Scientist: The target is a CBM6 domain-containing protein from Halobacteria.

Target sequence: MSHRANYATLYLGVQLAPERRVLDLDWATNVGDTTDVYEFEVPTDDAQDAYVGLQAFDVGEYGHEIEVNGEPLSGFDIPPNDGWQYWVDTLTDVTLREGTNTLRIRRDPDSRDAFAVGTVTVHWKEPDGSI

Starting minibinder: RRRRRRPLEIIATVSKDQVEEFIESFKQGIEQAGRLAGEDPDNFSVYYELIPEGDYVTVFLYVDFYDDDR

The predicted pose of the binder on its target:
Amino acid sequence: MSHRANYATLYLGVQLAPERRVLDLDWATNVGDTTDVYEFEVPTDDAQDAYVGLQAFDVGEYGHEIEVNGEPLSGFDIPPNDGWQYWVDTLTDVTLREGTNTLRIRRDPDSRDAFAVGTVTVHWKEPDGSI
Amino acid sequence: RRRRRRPLEIIATVSKDQVEEFIESFKQGIEQAGRLAGEDPDNFSVYYELIPEGDYVTVFLYVDFYDDDR
């Protein structure tokens, strides 16, 4: 069975910060500890080998989470980095479903870290439509 | 001739002095993501348009994916 790559993209453009640590980024509204829920479409119930890419700014500490379909990804941990980074890791523990899927970013509530999120991409392999 | 698949379009806003780093991190990330998906990095193109807005820049990012079909 032939498979092909497919993907979905989201632009969040927000920061997650405790009120006293808000980053001086006028373009990035502070959403506190959690983002809104973002939706993306997957055209198959047979998505395989999924992974996520996350463009993040000024991450100071490990411990932040990404949730897909309401489940935190236990293996995804954004490394500290000054400035912009694009971190890519596998979607373990989560199955993408045909139709609407969801994504949400959470700041570690026990941390004083503040960071921003730019783009998020979700990638998977799907059966080729012509097979 | 290469066959274009679904284009990826992103509109972002970043600080003017961080635009180059923002775009470079995006390119590197998309290249890594493409390699994980089995895409040849020579089969996708990243380009961008910049619209200055005072101290900030709106960045339109475009990614075209092509099959390696010649």

Colleague: All structures and outcomes here come from comparing computed models of the complex, not from measurements.

Scientist: True or false: the binder with Leu8→Met + Thr13→Pro + Gln18→Asp + Glu21→Gln is predicted to bind less tightly than its parent, the starting sequence.

Colleague: False; predicted binding is roughly equal, so the parent sequence stays. Gln21 gains hydrogen bonds to the backbone of target Asp82 and Trp84, while proline, lacking an amide hydrogen, gives up position 13's backbone bond to target Tyr11. Met8 trades target Thr9 for Thr121. The gains and losses may cancel.

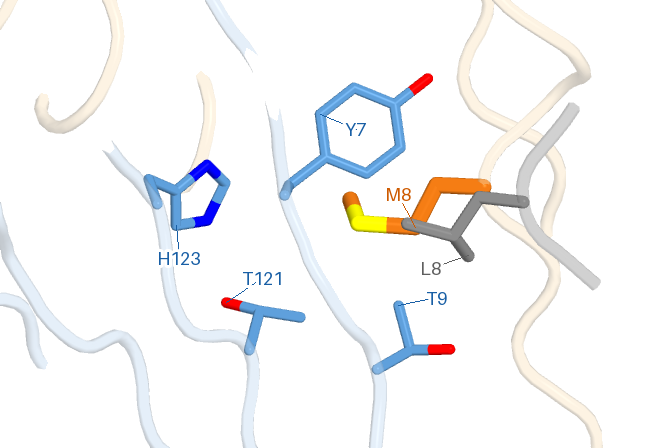
Leu8→Met near target Tyr7, Thr9 and Thr121, with the old side chain gray, the new one orange and target residues blue. These views use one predicted model apiece and draw its polar contacts as dashes; the discussion ignores those that don't recur across predictions.

Scientist: Suppose Arg5→Ile + Thr13→Phe + Tyr56→Phe were present. Would this be a poorer binder?

Colleague: Yes, a poorer one in the prediction, so it is dropped. In the parent, Thr13 and Tyr56 rest against target Trp27, and Tyr56 hydrogen-bonds to target Asp26. Removing that tyrosine's hydroxyl or crowding position 13 could hurt, but the variant cannot be placed reliably.

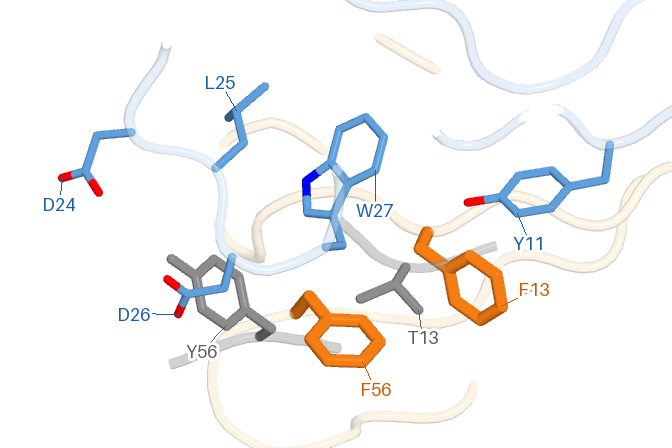
Thr13→Phe + Tyr56→Phe near target Tyr11, Asp26 and Trp27.

Scientist: In short, what is the expected effect of Asp17→Lys?

Colleague: It is expected to diminish binding and is not kept. Asp17, in the binder's first helix, has no stable target contact, and the charge-reversed variant has no dependable placement, so contacts don't explain this.

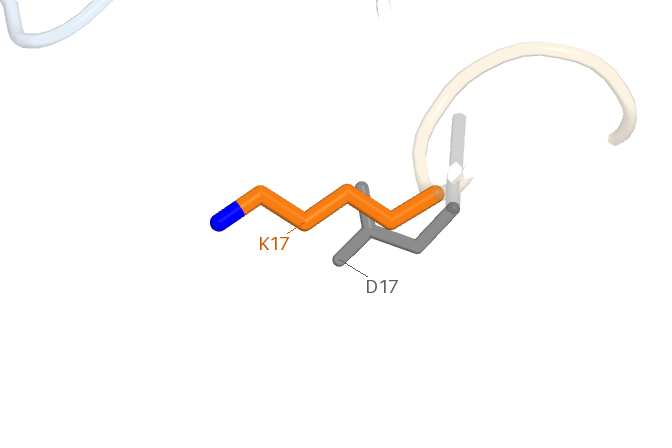
Asp17→Lys, with no target residue close enough to draw.

Scientist: Is predicted binding lower or higher after Leu8→Met + Ile10→Met + Gln18→Asp + Ala33→Gly?

Colleague: Higher, and this becomes the parent sequence. On the binder's first strand, Met8 still lies against target Tyr7 and Thr9, while Met10 keeps target Thr119 but leaves Tyr11. In the helix, Asp18 shifts from target Phe57 to Trp84, and Gly33 retains only its backbone bond to target Tyr51. Flexible methionines may fit the target's strands better, but no mutation can be credited alone.

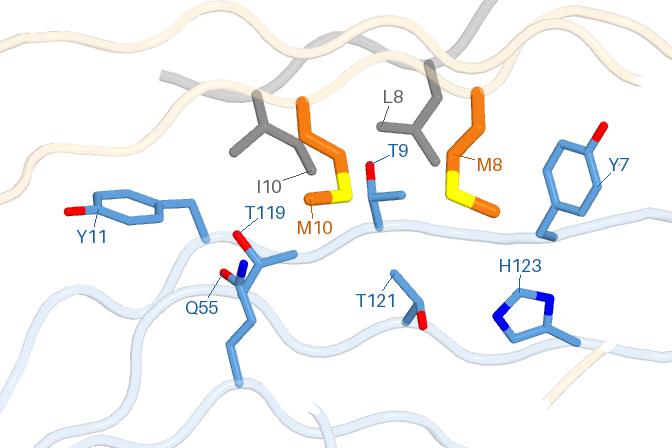
Leu8→Met + Ile10→Met near target Tyr7, Thr9 and Thr119.

Scientist: True or false: Glu21→Phe + Ser25→Phe + Leu36→His weakens predicted binding relative to the parent sequence.

Colleague: True, by a lot, and the design is discarded. The parent's Glu21 and Ser25 sit against target Trp84, and its Leu36 against target Asp89. Bulky rings might keep this helix from seating, though there is no trustworthy model of their contacts.

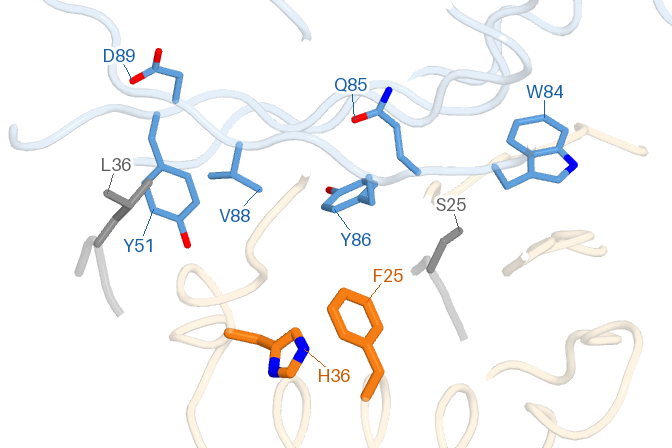
Ser25→Phe + Leu36→His, overlaid on the parent's pose, near target Trp84, Gln85 and Asp89.

Scientist: Suppose the binder carried Met8→Leu + Met10→Leu + Ala12→Thr. Would it bind more poorly?

Colleague: Yes, far more poorly by prediction, so the parent stands. Its Met8 touches target Tyr7 and Thr9, Met10 touches target Thr119, and Ala12 target Tyr11. The variant finds no convincing position. Leu8 is accommodated in the starting binder, so I suspect the changes at 10 or 12, or the combination.

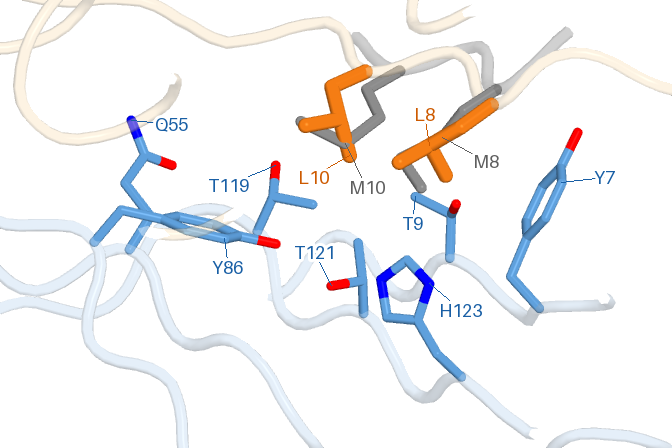
Met8→Leu + Met10→Leu near target Tyr7, Thr9 and Thr119.

Scientist: Briefly, what should Pro7→Arg + Ala12→Gln + Phe26→Thr do to binding?

Colleague: They are expected to enhance it, and all are carried forward. Arg7 takes over from binder Arg6 in making a backbone hydrogen bond to target Tyr7, and losing proline may favor strand pairing. The longer Gln12 reaches target Trp27 and Trp84 instead of Tyr11, while Thr26 still meets target Tyr86. Binder Arg4 also gains a salt bridge to target Asp128. These contributions can't be separated.

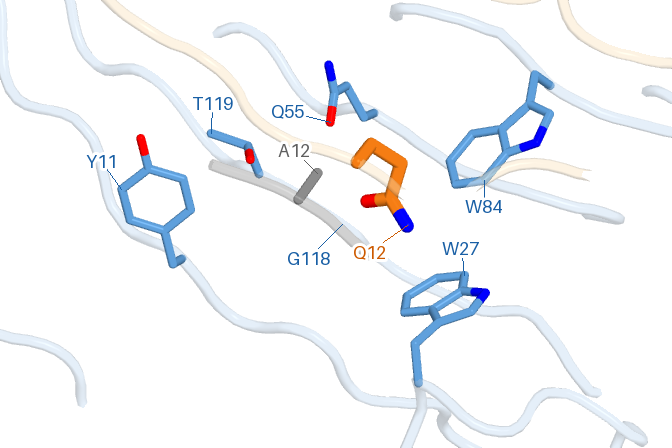
Ala12→Gln near target Tyr11, Trp27 and Trp84.

Scientist: Is modelled binding lower or higher after Arg6→Trp + Met8→Asn + Glu21→Leu + Thr26→Val?

Colleague: Much lower, so none is kept. The parent's Met8 nestles among target Tyr7, Thr121 and His123, a space that short, polar asparagine may fill badly. Leucine's side chain also cannot reproduce Glu21's hydrogen bond to the target Trp84 backbone. Both explanations are tentative, since the variant's placement is unresolved.

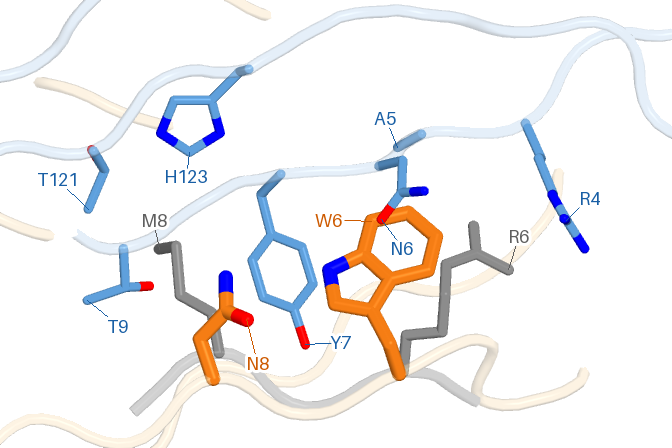
Arg6→Trp + Met8→Asn, overlaid on the parent's pose, near target Arg4, Tyr7 and His123.

Scientist: True or false: Glu9→Asp + Ser25→Arg + Ala37→Pro + Asp69→Lys gives looser predicted binding.

Colleague: True, far looser, and the parent remains. The binder docks differently: position 25 moves from target Gln85 to Ala5 and Asn6, and position 37 from target Tyr51 to Trp84. Asp9 loses the backbone bond to target Tyr11, and loop position 69 stays out of steady contact. A long arginine or a helix-disrupting proline could have upset the original fit.

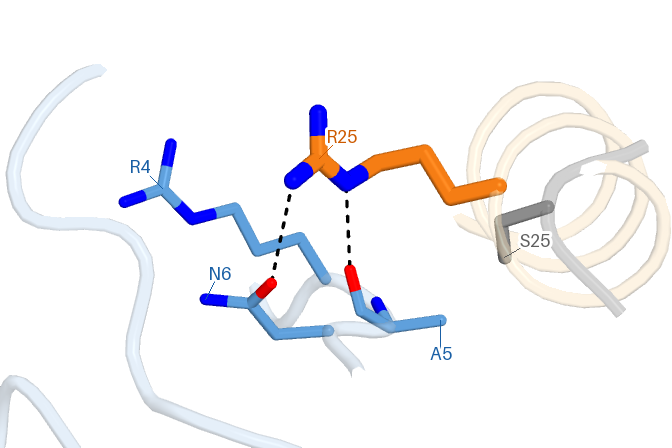
Ser25→Arg near target Arg4, Ala5 and Asn6, with the parent overlaid on the variant's pose.

Scientist: Suppose only Arg6→Gln were present. Would the binder be poorer?

Colleague: No, it is predicted to be about as good, and Arg6 stays. Glutamine removes a like-charge encounter with target Arg4, hydrogen-bonds to target Asn6 and touches Tyr7. However, binder Arg4 loses its salt bridge to target Asp128, perhaps offsetting that relief.

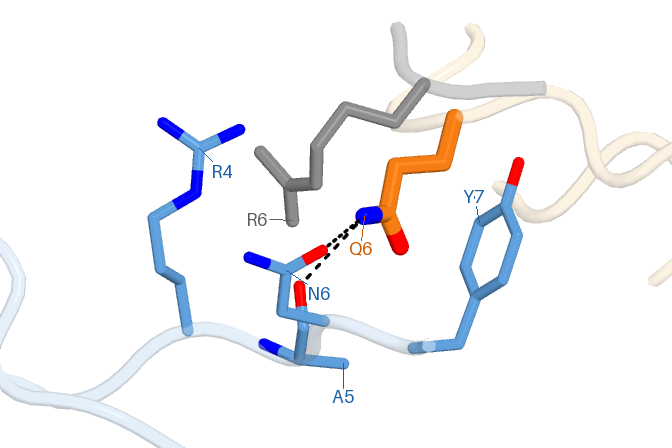
Arg6→Gln near target Arg4, Asn6 and Tyr7.

Scientist: For my report, what is the expected effect of Arg6→Ile + Glu21→Tyr + Phe22→Tyr + Ala37→Ser?

Colleague: Essentially no effect on binding is expected, so the parent sequence holds. Tyr21 hydrogen-bonds to target Asn81, Tyr22 to target Gln55, and Ser37's backbone to target Lys125. But position 21's bond to the target Trp84 backbone goes, and although Ile6 is uncharged, binder Arg5 now approaches target Arg4. New hydrogen bonds need not bring a net gain.

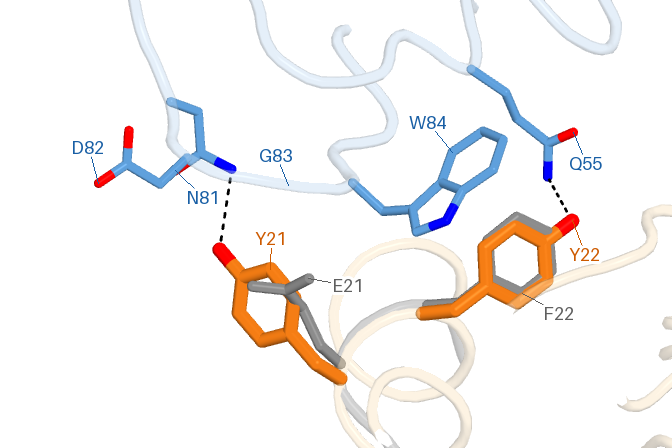
Glu21→Tyr + Phe22→Tyr near target Gln55, Asn81 and Trp84.

Scientist: Is computed binding lower or higher after Ile11→Trp + Gln12→Tyr + Ser25→Leu + Thr26→Leu?

Colleague: Far lower, and the design is set aside. The binder's first strand rearranges its pairing: Glu9's backbone bonds to target Tyr7 instead of Tyr11, and Trp11's to target Tyr11 and Thr119. Tyr12 leaves the target's tryptophans for Gln55, Tyr86 and Thr119, while Leu25 only grazes the surface. The larger side chains may force a less favorable alignment.

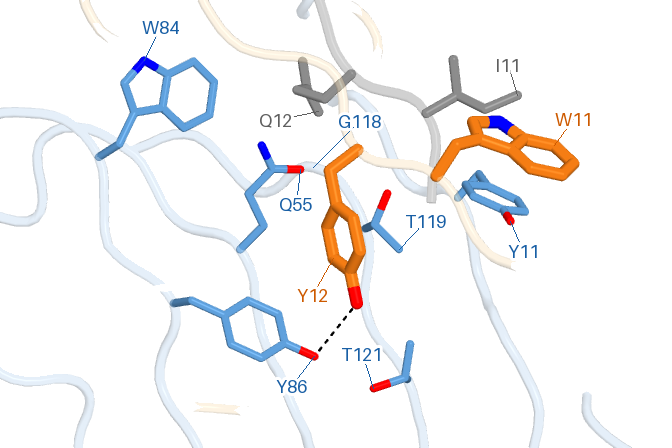
Ile11→Trp + Gln12→Tyr near target Tyr11, Gln55, Tyr86 and Thr119.

Scientist: True or false: Glu21→Gln alone is predicted to bind less tightly than the parent sequence.

Colleague: False; it is predicted to bind more tightly and becomes the parent. Gln21 keeps the contacts with target Gly83 and Trp84 and adds a hydrogen bond to the target Asp82 backbone. Its amide can donate to a carbonyl, as charged glutamate cannot, and it removes a negative charge near that aspartate. Either could explain the gain, which the different surrounding sequence may have masked in the first design.

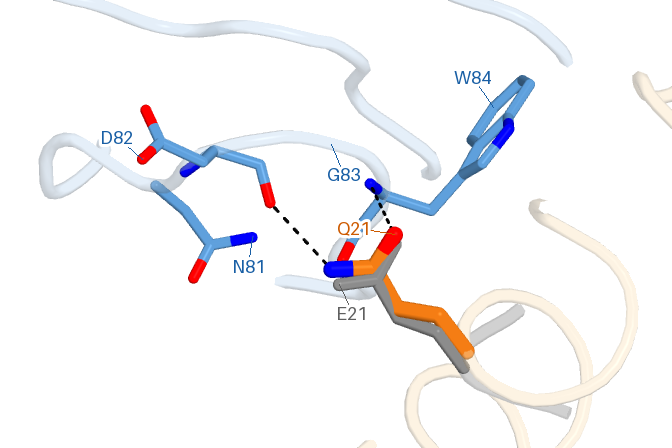
Glu21→Gln near target Asp82, Gly83 and Trp84.

Scientist: Suppose Phe22→Met + Ser25→His + Ile30→Val + Asp68→Asn were added. Would binding be poorer?

Colleague: Yes, the prediction is poorer, so they are left out. Met22 keeps target Trp84 but loses the ring's contact with target Gln55. His25 bonds to the target Trp84 backbone, while binder Gln21 stops resting on that residue. Val30 still touches target Tyr86, and Asn68 makes no lasting contact. Looser packing around the tryptophan is a plausible cause.

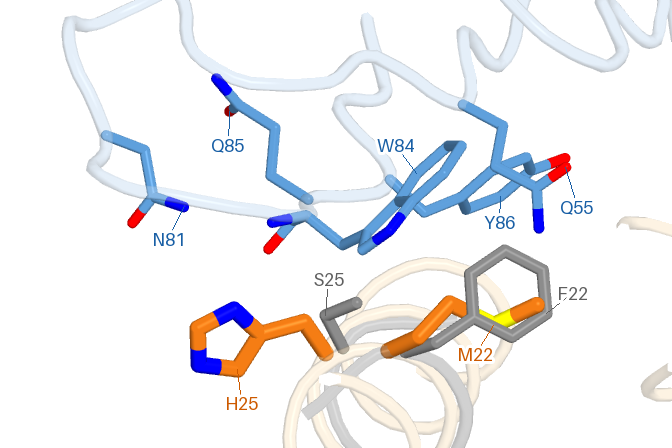
Phe22→Met + Ser25→His near target Gln55, Trp84 and Gln85.

Scientist: What is expected from Met10→Ile + Thr13→Pro + Thr26→Phe + Gln32→Arg?

Colleague: Enhanced binding is expected, making this the parent sequence. Ile10 touches target Gln55 as well as Thr119, and Pro13 settles against target Trp27, which threonine only brushed. Phe26 offers target Tyr86 an aromatic partner again, and Arg32 hydrogen-bonds to the target Val88 backbone, where glutamine had no stable contact. Better nonpolar packing and arginine's reach may both help, though neither is isolated.

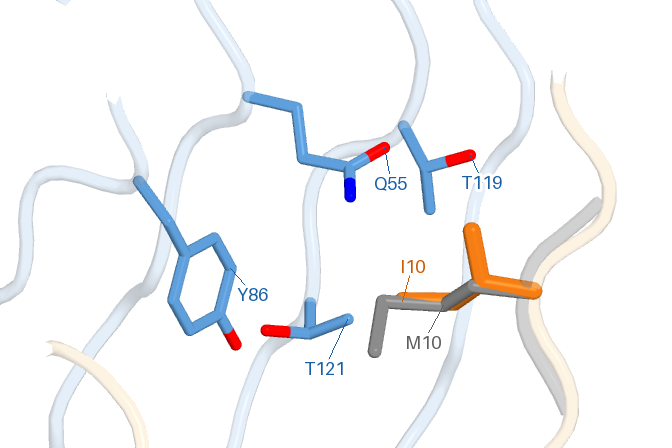
Met10→Ile near target Gln55, Tyr86 and Thr119.

Scientist: Is predicted binding lower or higher after Glu39→Asp?

Colleague: Neither; it is essentially the same, and Glu39 stays. Both acids in this binder loop form a salt bridge with target Lys125, suggesting that side-chain length matters little here.

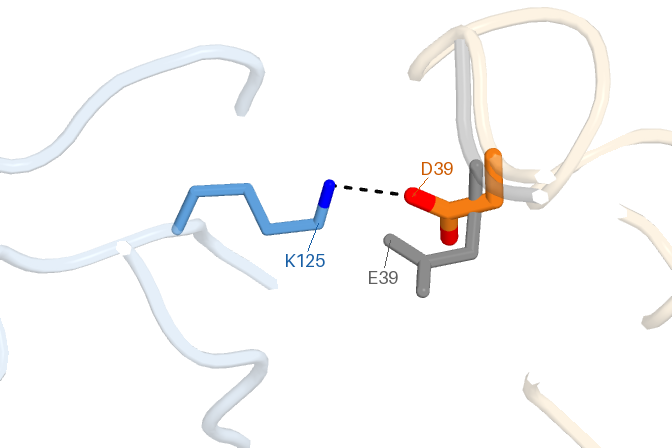
Glu39→Asp near target Lys125.

Scientist: True or false: Arg6→Gln, on the present parent, lowers predicted affinity.

Colleague: False; it comes out roughly equal and is not adopted. Gln6 keeps the contact with target Tyr7 and avoids the positive charge of target Arg4, but loses the hydrogen bond to target Asn6, probably an even trade.

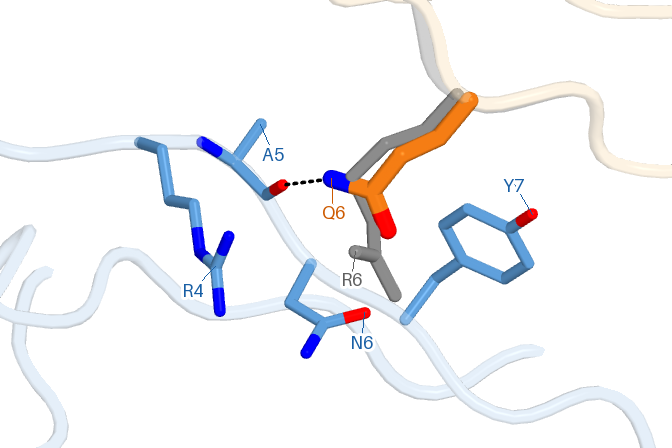
Arg6→Gln beside target Arg4, Ala5, Asn6 and Tyr7.

Scientist: Suppose Arg6→Met + Ser25→Ala + Tyr56→Asn + Phe65→Tyr were present. Would that make a poorer binder?

Colleague: No, about as good in the model, so the parent is unchanged. Met6 lies along target Asn6 and Tyr7, Ala25 preserves the contact with target Gln85, and Tyr65 those with target Ala5 and Tyr7. Asn56 lets go of target Trp27, so that contact seems either dispensable or compensated.

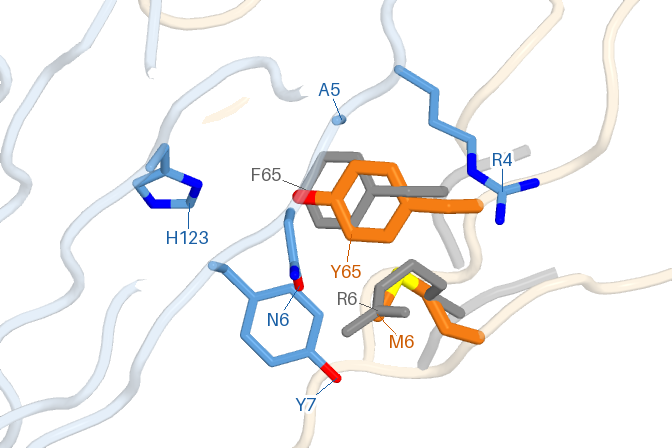
Arg6→Met + Phe65→Tyr near target Ala5, Asn6 and Tyr7.

Scientist: Which design is best overall?

Colleague: The one formed by adding Met10→Ile + Thr13→Pro + Thr26→Phe + Gln32→Arg. It is predicted to bind far better than the start, with a confidently modelled interface. Its net changes are Pro7→Arg + Leu8→Met + Ala12→Gln + Thr13→Pro + Gln18→Asp + Glu21→Gln + Gln32→Arg + Ala33→Gly.

Final sequence: RRRRRRRMEIIQPVSKDDVEQFIESFKQGIERGGRLAGEDPDNFSVYYELIPEGDYVTVFLYVDFYDDDR

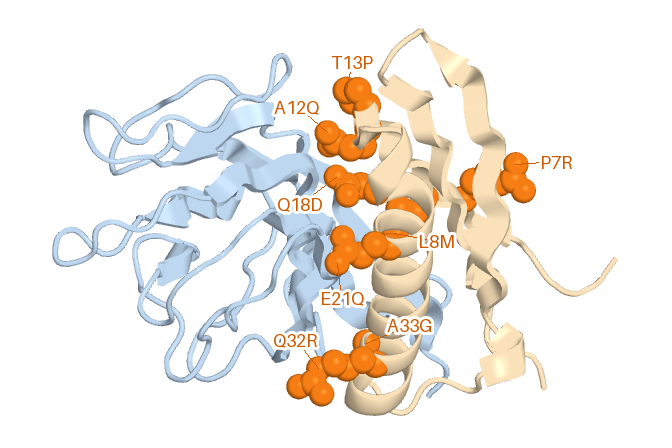
The final complex, with the target pale blue, the binder pale orange and side chains that differ from the start as orange spheres.

Scientist: What does this target want from a binder?

Colleague: The predictions favor a strand and a helix covering its aromatic residues. On the binder's strand, that means backbone bonds from positions 7 and 8 to target Tyr7, nonpolar Met8 and Ile10 against the target's threonines, and Gln12 and Pro13 against target Trp27.

On the helix, the best-isolated preference is a neutral amide at 21, bonding to the backbone of target Asp82 and Trp84. The favored design also sets Phe22 on target Trp84, Phe26 and Ile30 on target Tyr86, and Arg32 by the target Val88 backbone. Either acid at loop position 39 suits target Lys125, and position 6 tolerates several side chains.

The predictions disfavor lysine at binder position 17. They also suggest keeping 25 as small as serine or alanine, and avoiding large aromatics at 11 and 12 together or proline at 37, although those warnings rest on combined mutations.